Reading a nanobody interface on a DUF3253 protein

An arginine on a target strand, paired with binder glutamates beside a patch of nonpolar side chains, was the most distinctive residue of this site. The target was a DUF3253 domain-containing protein from Pseudomonadota, and the binder a 120-residue nanobody. All structures and binding effects described here came from prediction, not experiment.

Target sequence: MSDAKLSRVVEAIEAYFARHPDAADSAEGIASWWLAGAGIEARADEVRNALAILAERGTVVARRMPDGRLIYVRGPRRRDMH

Starting nanobody: EVQLVESGGGVVQPGGSLRLSCAASGFTLLYFEMSWVRQAPGKGPEWVSSIEPLYGDTYYADSVKGRFTISRDNSKNTLYLQMNSLRPEDTALYYCARENLARPGDYIKSSQGTLVTVSS

Backbone model:
């Protein structure tokens, strides 16, 4: 996975959350629906690498579902943290 | 770089209490699932407790429920484990772990841990 592709996937996910702040999906769902709808082909593992970067920045947060799957939601704005 | 540093271990009598700390740097603790794991002499690692990102729902192994409490202080970027009613079988090396979102199922854990010994 190239740095350029990783940056493109990161930016696409950020843009999707900007348009859909309440969106939530798995890495597979993000790859299949969010990125494919934007014309970006990325596998789930490539999406997870981008999500890890976004989580380090606080832009996304992973929630664990009862069945063990991870679902990604928009992270809080900085002043919302207490 | 991501670092996790534990402290607060020691020797304590059965029925005693200890509070472990895990200072995190290189990332914001609030955004990740954090866990405590222990390893007793001659045994494999055993999950103890986890706290979810943001809302902070907590989970415990059956062996520690009602005695241990996981918590965090976001202003200090620090994770805690309050251990009460300690038993000899709680003797172990305790370490904290952060989830690895690039490789689900893996964890980023501290290198050292803090030793808890419960004995007369």
């Amino acid at each position: 996975m190239s740095d350029a592709k990783l940056s493109r996937v990161v930016e696409a996910i950020e843009a999707y959350f900007a348009r859909h702040p309440d969106a939530a999906d798995s890495a597979e769902g993000i790859a299949s629906w969010w990125l494919a709808g934007a014309g970006i082909e990325a596998r789930a593992d490539e999406v997870r690498n981008a999500l890890a970067i976004l989580a380090e920045r606080g832009t996304v947060v992973a929630r664990r579902m009862p069945d063990g799957r991870l679902i990604y939601v928009r992270g809080p704005r900085r002043r919302d943290m207490h | 770089e991501v670092q996790l540093v534990e402290s607060g271990g020691g020797v304590v009598q059965p029925g005693g209490s200890l509070r472990l700390s895990c200072a995190a740097s290189g990332f914001t603790l609030l955004y990740f699932e954090m866990s405590w794991v222990r390893q007793a002499p001659g045994k494999g690692p055993e999950w103890v407790s986890s706290i979810e990102p943001l809302y902070g729902d907590t989970y415990y192994a059956d062996s520690v429920k009602g005695r241990f409490t996981i918590s965090r202080d976001n202003s200090k970027n620090t994770l805690y484990l309050q251990m009460n009613s300690l038993r000899p079988e709680d003797t172990a090396l305790y370490y904290c772990a952060r989830e690895n979102l690039a490789r689900p199922g893996d964890y980023i854990k501290s290198s050292q841990g803090t030793l808890v010994t419960v004995s007369s």

Numbering ran sequentially along each chain, without an antibody scheme. Initially, binder Glu33 and Glu99 formed salt bridges with that arginine, Arg64, while binder Arg98 paired with Glu56 on a target helix. Each round tested mutations against the current lead, the best design up to that point.

In round 1, the E52K variant was predicted to lose affinity. Binder Glu52, in CDR2, had no steady target contact, yet with lysine the nanobody could not be placed confidently. The added positive charge may have been repelled by nearby target arginines.

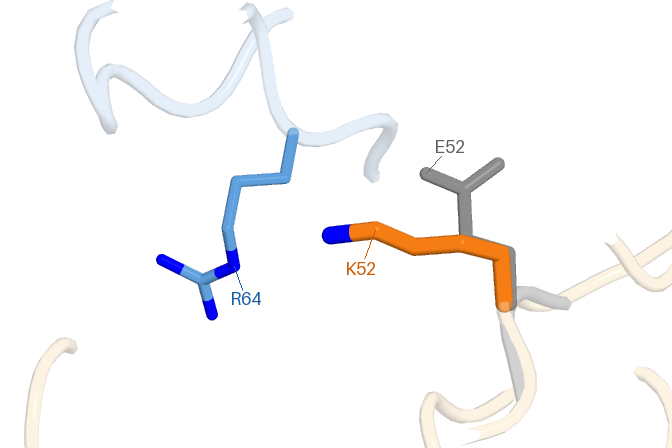
E52K overlaid on the earlier pose near target Arg64, with the old side chain gray, the new one orange and target residues blue. In every panel, a dashed line is a polar contact in that particular model; the discussion ignores those that don't recur across predictions.

Per the model, Y31W/L54P probably lowered affinity in round 2. Binder Tyr31, in CDR1, had rested against target Gly58 and Pro76, and binder Leu54 against target Val61 and Pro76. No reliable pose remained. Either the larger ring or proline's backbone constraint could have been responsible.

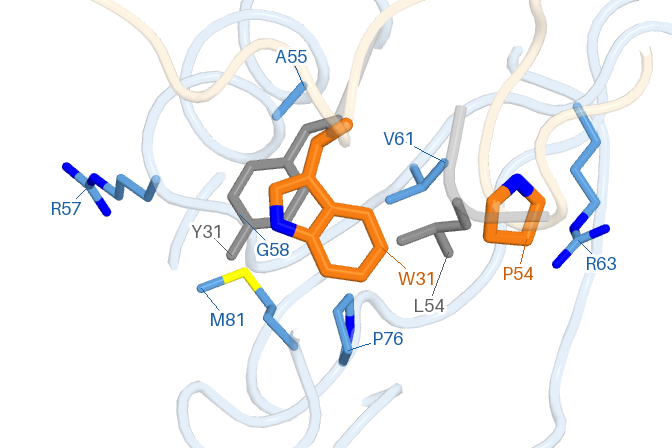
Y31W/L54P on the earlier pose, near target Gly58, Val61 and Pro76.

The computed outcome for L30V/L101E in round 3 was a loss. Binder Leu30 had only grazed target Met81, whereas Leu101, in CDR3, had packed against target Ala52 and Ala62. The variant's placement was uncertain. Putting a charge against alanines seemed the likelier cause, although neither mutation was tested alone.

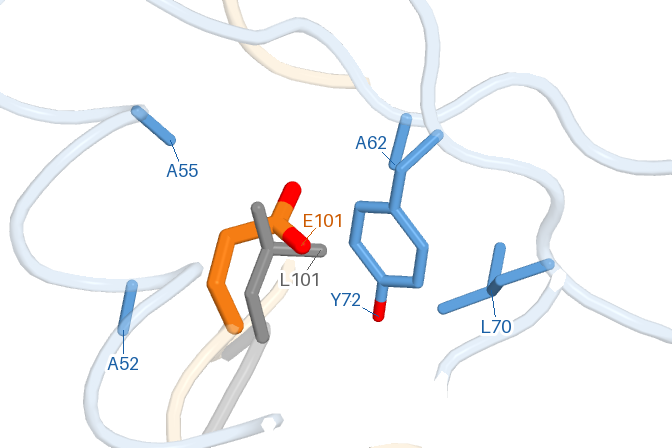
L101E on the earlier pose, near target Ala52, Ala62 and Tyr72.

Modelled engagement by the P104F variant waned sharply in round 4. Binder Pro104 had fitted against target Arg48 and Leu70, and phenylalanine left no dependable pose. The compact proline ring may have both shaped CDR3 and suited the available space.

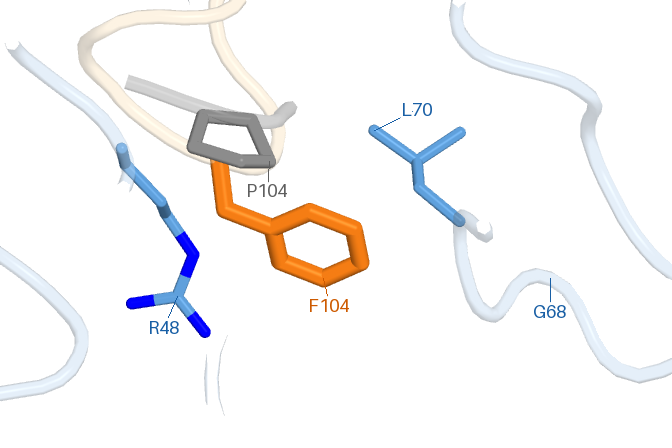
P104F with target Arg48, Gly68 and Leu70.

Round 5 modified the binder through P53L, and predicted affinity fell steeply. Binder Pro53 had lain against Val61 on a target strand, and the leucine variant could not be positioned reliably. Since leucine is also nonpolar, proline's shape or rigidity probably mattered.

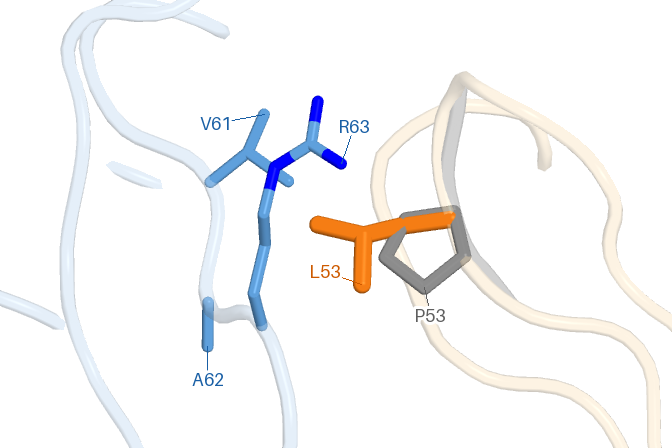
P53L on the earlier pose, beside target Val61, Ala62 and Arg63.

In round 6, the L54F variant was predicted to gain a great deal of affinity. Like leucine, binder Phe54 contacted target Val61 and Pro76, but it also reached target Met81. The broad aromatic ring plausibly covered more of this nonpolar surface between strand and loop. This variant became the current lead.

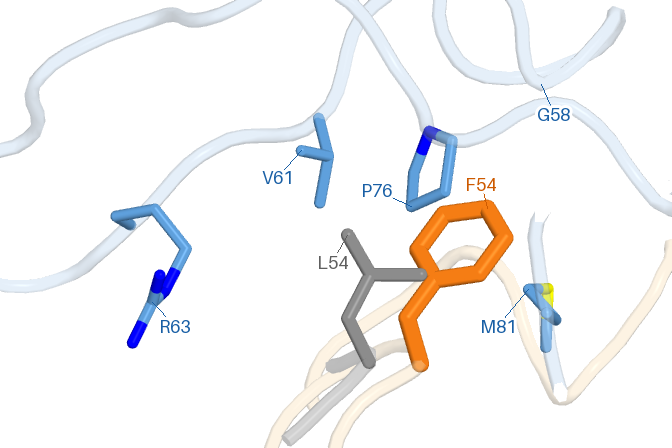
L54F with target Val61, Pro76 and Met81.

Per the model, Y107W probably boosted affinity in round 7. At this CDR3 position, tyrosine and tryptophan alike only brushed target Arg64, so direct contact did not explain the gain. Binder Glu99 newly packed against target Leu70, suggesting an indirect adjustment of the loop. Y107W was carried forward alongside L54F.

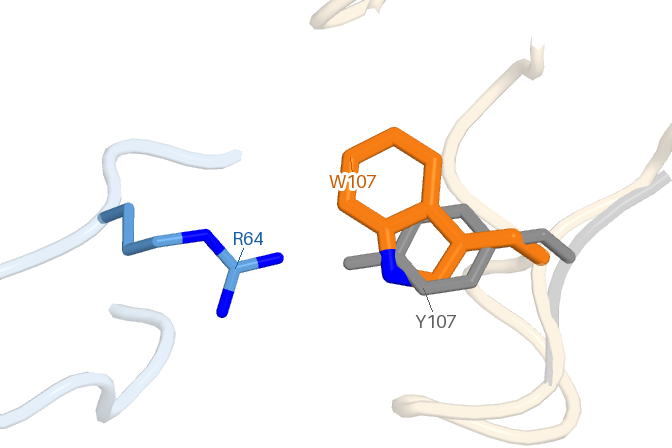
Y107W beside target Arg64.

The computed outcome for P53L/F54D in round 8 was a large loss. Binder Pro53 and Phe54 had together covered target Val61, Pro76 and Met81, and the variant had no trustworthy pose. Aspartate seemed ill suited to that nonpolar patch, but P53L had been very costly alone, so the share due to F54D was unknown.

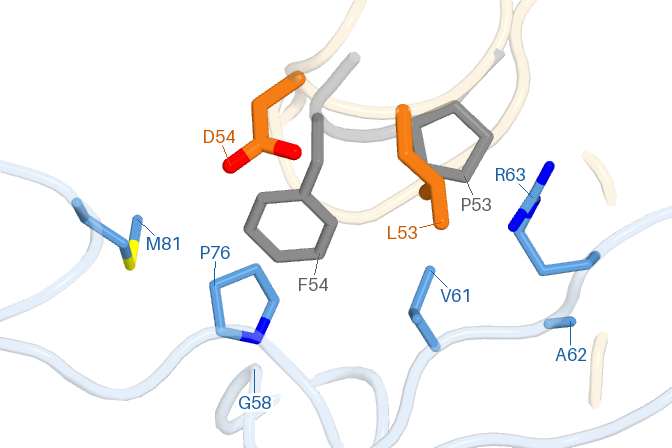
P53L/F54D on the earlier pose, near target Val61, Pro76 and Met81.

Modelled engagement by the F27V variant waned in round 9. Both side chains at this CDR1 position made only marginal contact with target Glu56, but binder Glu99 lost its packing against target Leu70. The aromatic ring may have supported the nanobody's own loops.

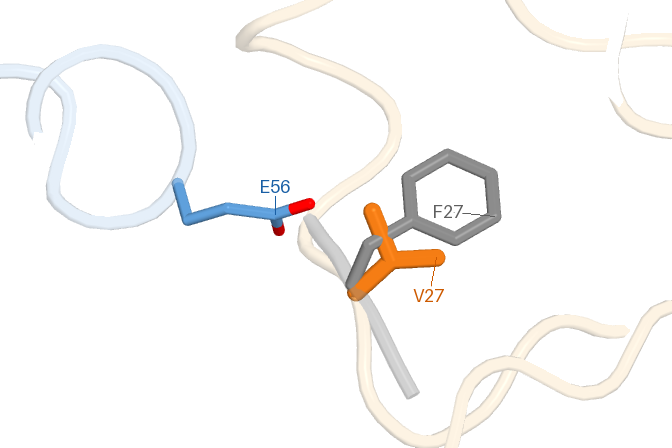
F27V beside target Glu56.

Round 10 introduced F32W/R98K, and predicted affinity fell. Binder Trp32 kept phenylalanine's contacts with target Ala55 and Glu56, reached target Ala52 and hydrogen-bonded to Glu56. Binder Thr28 also gained hydrogen bonds to that glutamate, and binder Tyr31 packed against it. However, binder Lys98 lost arginine's salt bridge and had no steady partner, while binder Glu99 left target Leu70. These losses apparently outweighed the added contacts, though the mutations were not separated.

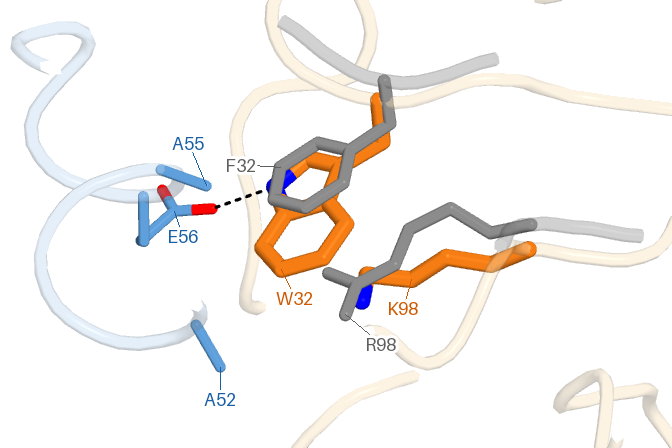
F32W/R98K with target Ala52, Ala55 and Glu56.

In round 11, the F27W variant was predicted to keep roughly the affinity of the current lead. Tryptophan, like phenylalanine, only skimmed target Glu56, and binder Tyr31 gained packing there without evident benefit. Taken with F27V, this suggested a preference for aromatic bulk. The current lead retained Phe27.

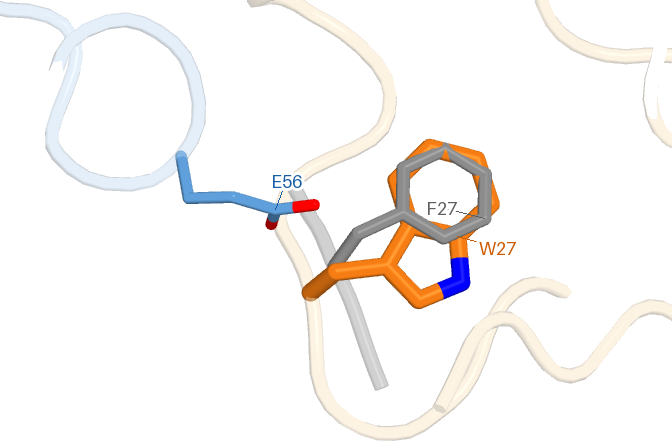
F27W beside target Glu56.

Per the model, E99Y lowered affinity greatly in round 12. Binder Tyr99 packed against target Arg64 and Leu70 but could not reproduce glutamate's salt bridge to the arginine. Binder Pro104 also lost touch with target Leu70. New packing by binder Tyr31 and Tyr55, against target Glu56 and Pro76 respectively, evidently did not compensate.

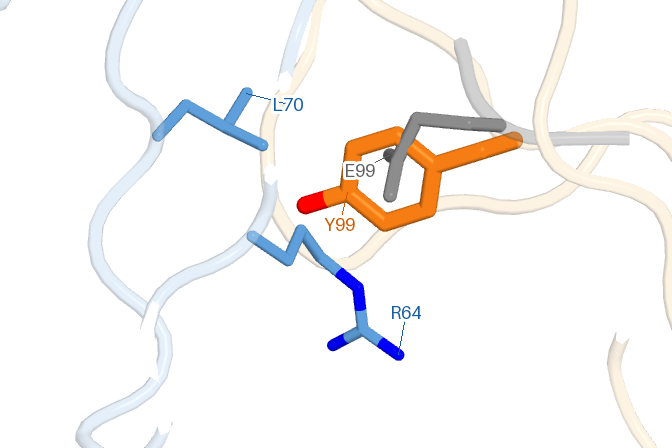
E99Y with target Arg64 and Leu70.

The computed outcome for E52R in round 13 was a heavy loss. In the current lead, binder Glu52 had by then formed a salt bridge with target Arg63, and the arginine variant had no convincing placement. As with lysine, repulsion from the target's basic strand was a reasonable explanation.

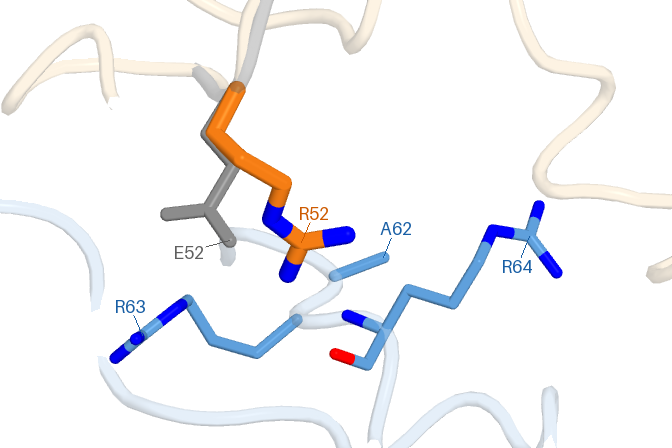
E52R on the earlier pose, near target Ala62, Arg63 and Arg64.

Modelled engagement by the F27Y/E99D variant waned in round 14. Binder residue 27 stayed at the fringe of target Glu56. Binder Asp99 preserved the salt bridge to target Arg64 but no longer contacted target Leu70. Glutamate's extra length may therefore have mattered, although an effect of F27Y could not be excluded.

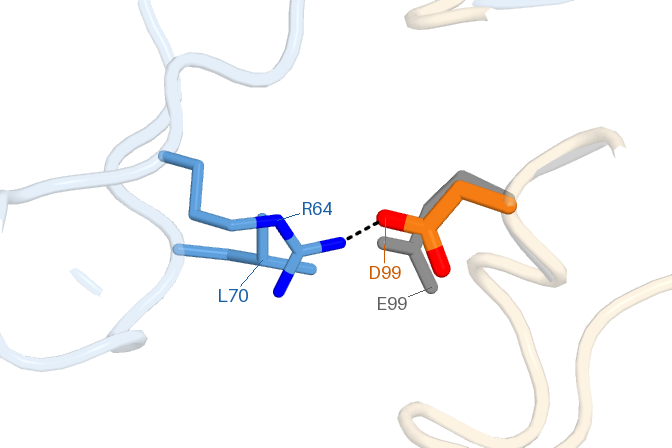
E99D with target Arg64 and Leu70.

Round 15 modified the binder through E52D/L101V, and predicted affinity rose. Binder Asp52 kept the negative charge but gave up the bridge to target Arg63, leaving it without a steady contact. Binder Leu101 had touched target Ala52, Ala62 and Tyr72, whereas valine settled against Leu51 and Ala52 on the target helix. The smaller side chain may have fitted better, but neither mutation could be credited alone. Both entered the current lead.

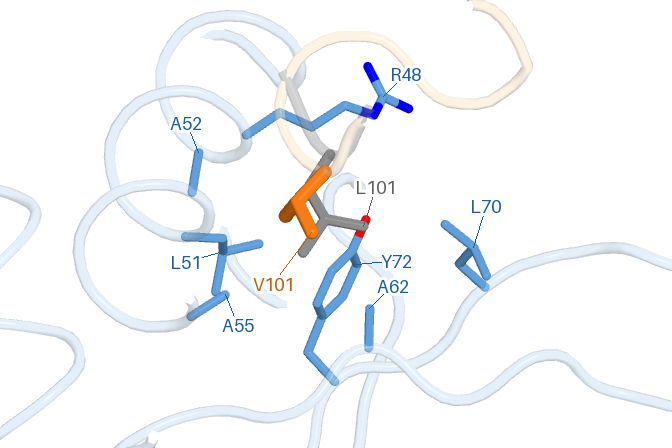
L101V with target Leu51, Ala52, Ala62 and Tyr72.

In round 16, the A102V/P104T variant was predicted to lose much affinity. Binder Ala102 had lightly touched target Arg48, Asn49 and Ala52, while binder Pro104 had rested on target Arg48 and Leu70. No reliable pose emerged. Crowding at the helix, loss of proline's constraint, or both could have accounted for this.

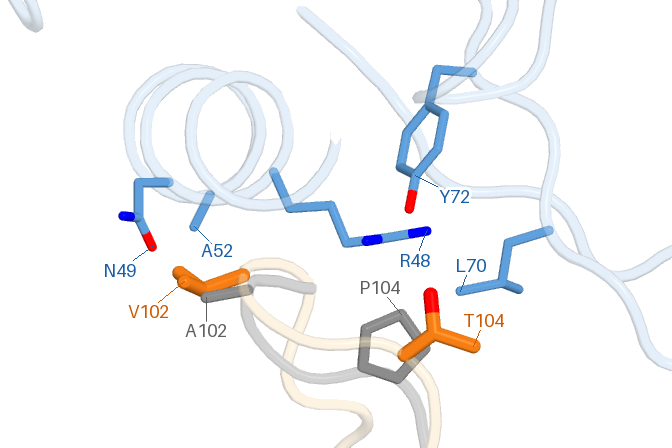
A102V/P104T on the earlier pose, near target Arg48, Asn49, Ala52 and Leu70.

Per the model, A102E lowered affinity severely in round 17. Alanine's glancing contacts with the target helix gave way to an uncertain placement of the binder. Although target Arg48 offered an opposite charge nearby, there may have been too little room for glutamate.

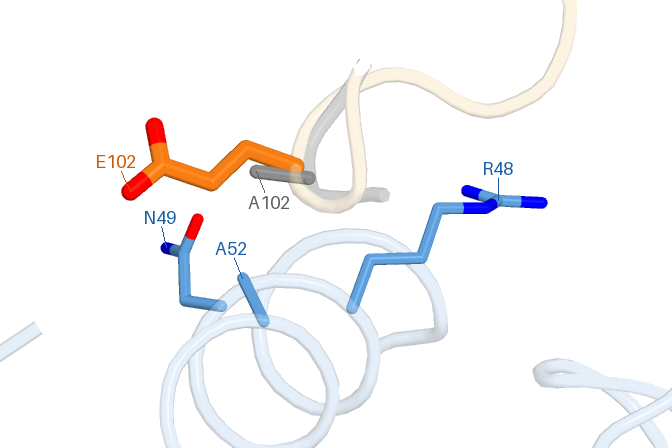
A102E on the earlier pose, near target Arg48, Asn49 and Ala52.

The computed outcome for P104L in round 18 was a large loss. Leucine still contacted target Arg48 and Leu70, but binder Glu99 lost both its bridge to target Arg64 and its contact with Leu70, and binder Glu33 stopped packing against that arginine. Proline thus seemed to hold CDR3 in a shape that served other contacts.

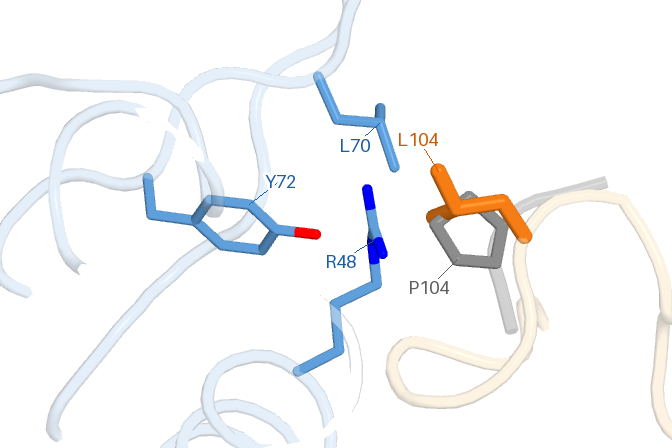
P104L with target Arg48, Leu70 and Tyr72.

Modelled engagement by the Y31S variant waned in round 19. Binder Tyr31 had spread across target Glu56, Arg57 and Gly58, while serine scarcely reached target Ala55 and Gly58. Serine was probably too small to cover the end of the helix, and new packing of binder Tyr55 against target Arg63 did not make up the difference.

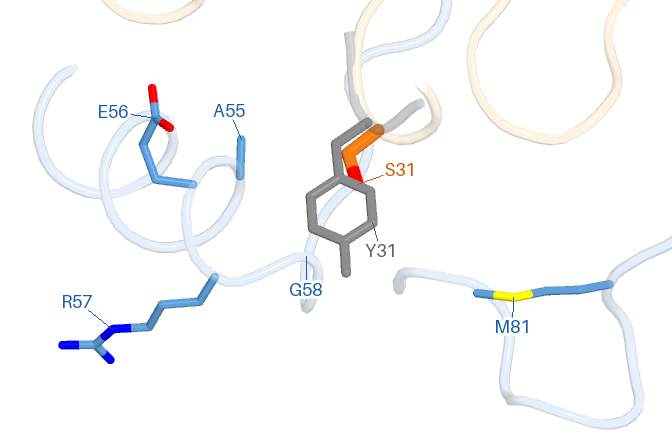
Y31S with target Ala55, Glu56, Arg57 and Gly58.

The best design overall came from round 15 and carried E52D/L54F/L101V/Y107W. It ranked far above the start, and its interface was predicted with confidence.

Final nanobody: EVQLVESGGGVVQPGGSLRLSCAASGFTLLYFEMSWVRQAPGKGPEWVSSIDPFYGDTYYADSVKGRFTISRDNSKNTLYLQMNSLRPEDTALYYCARENVARPGDWIKSSQGTLVTVSS

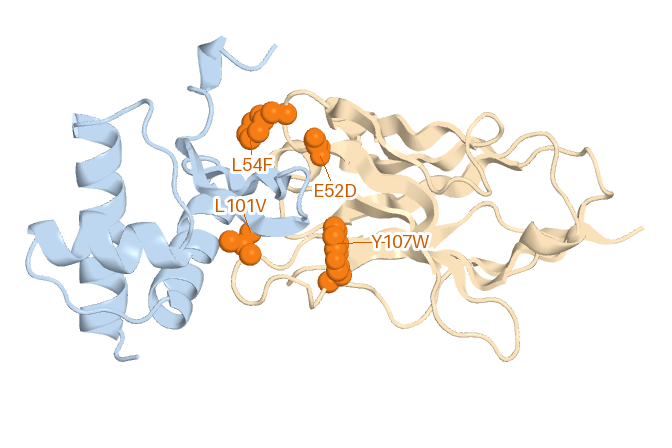
The final complex, with the target pale blue, the binder pale orange and side chains that differ from the start as orange spheres.

Taken together, the predictions favored a binder that matched the target's charges and covered the nonpolar surface between them. Binder Glu33 and Glu99 paired with target Arg64, with Glu99 also long enough to reach target Leu70, and binder Arg98 paired with target Glu56. Aromatic rings supplied broad packing: binder Phe54 against target Val61 and Pro76, and binder Tyr31 and Phe32 along target Ala55 to Gly58. Elsewhere on the binder, the predictions favored prolines at 53 and 104, a nonpolar residue at 101, a small alanine at 102 and an acid at 52, with Val101 and Asp52 supported only as a pair. An aromatic residue at 27 and tryptophan at 107 were preferred despite little direct contact.

The predictions argued against a positive charge at binder position 52, replacement of either proline, glutamate at 102, small side chains at 27 or 31, and giving up the salt bridge at 99. With less certainty, because those mutations came in pairs, they also argued against acids at the nonpolar positions 54 and 101 and against shortening the charged side chains at 98 and 99.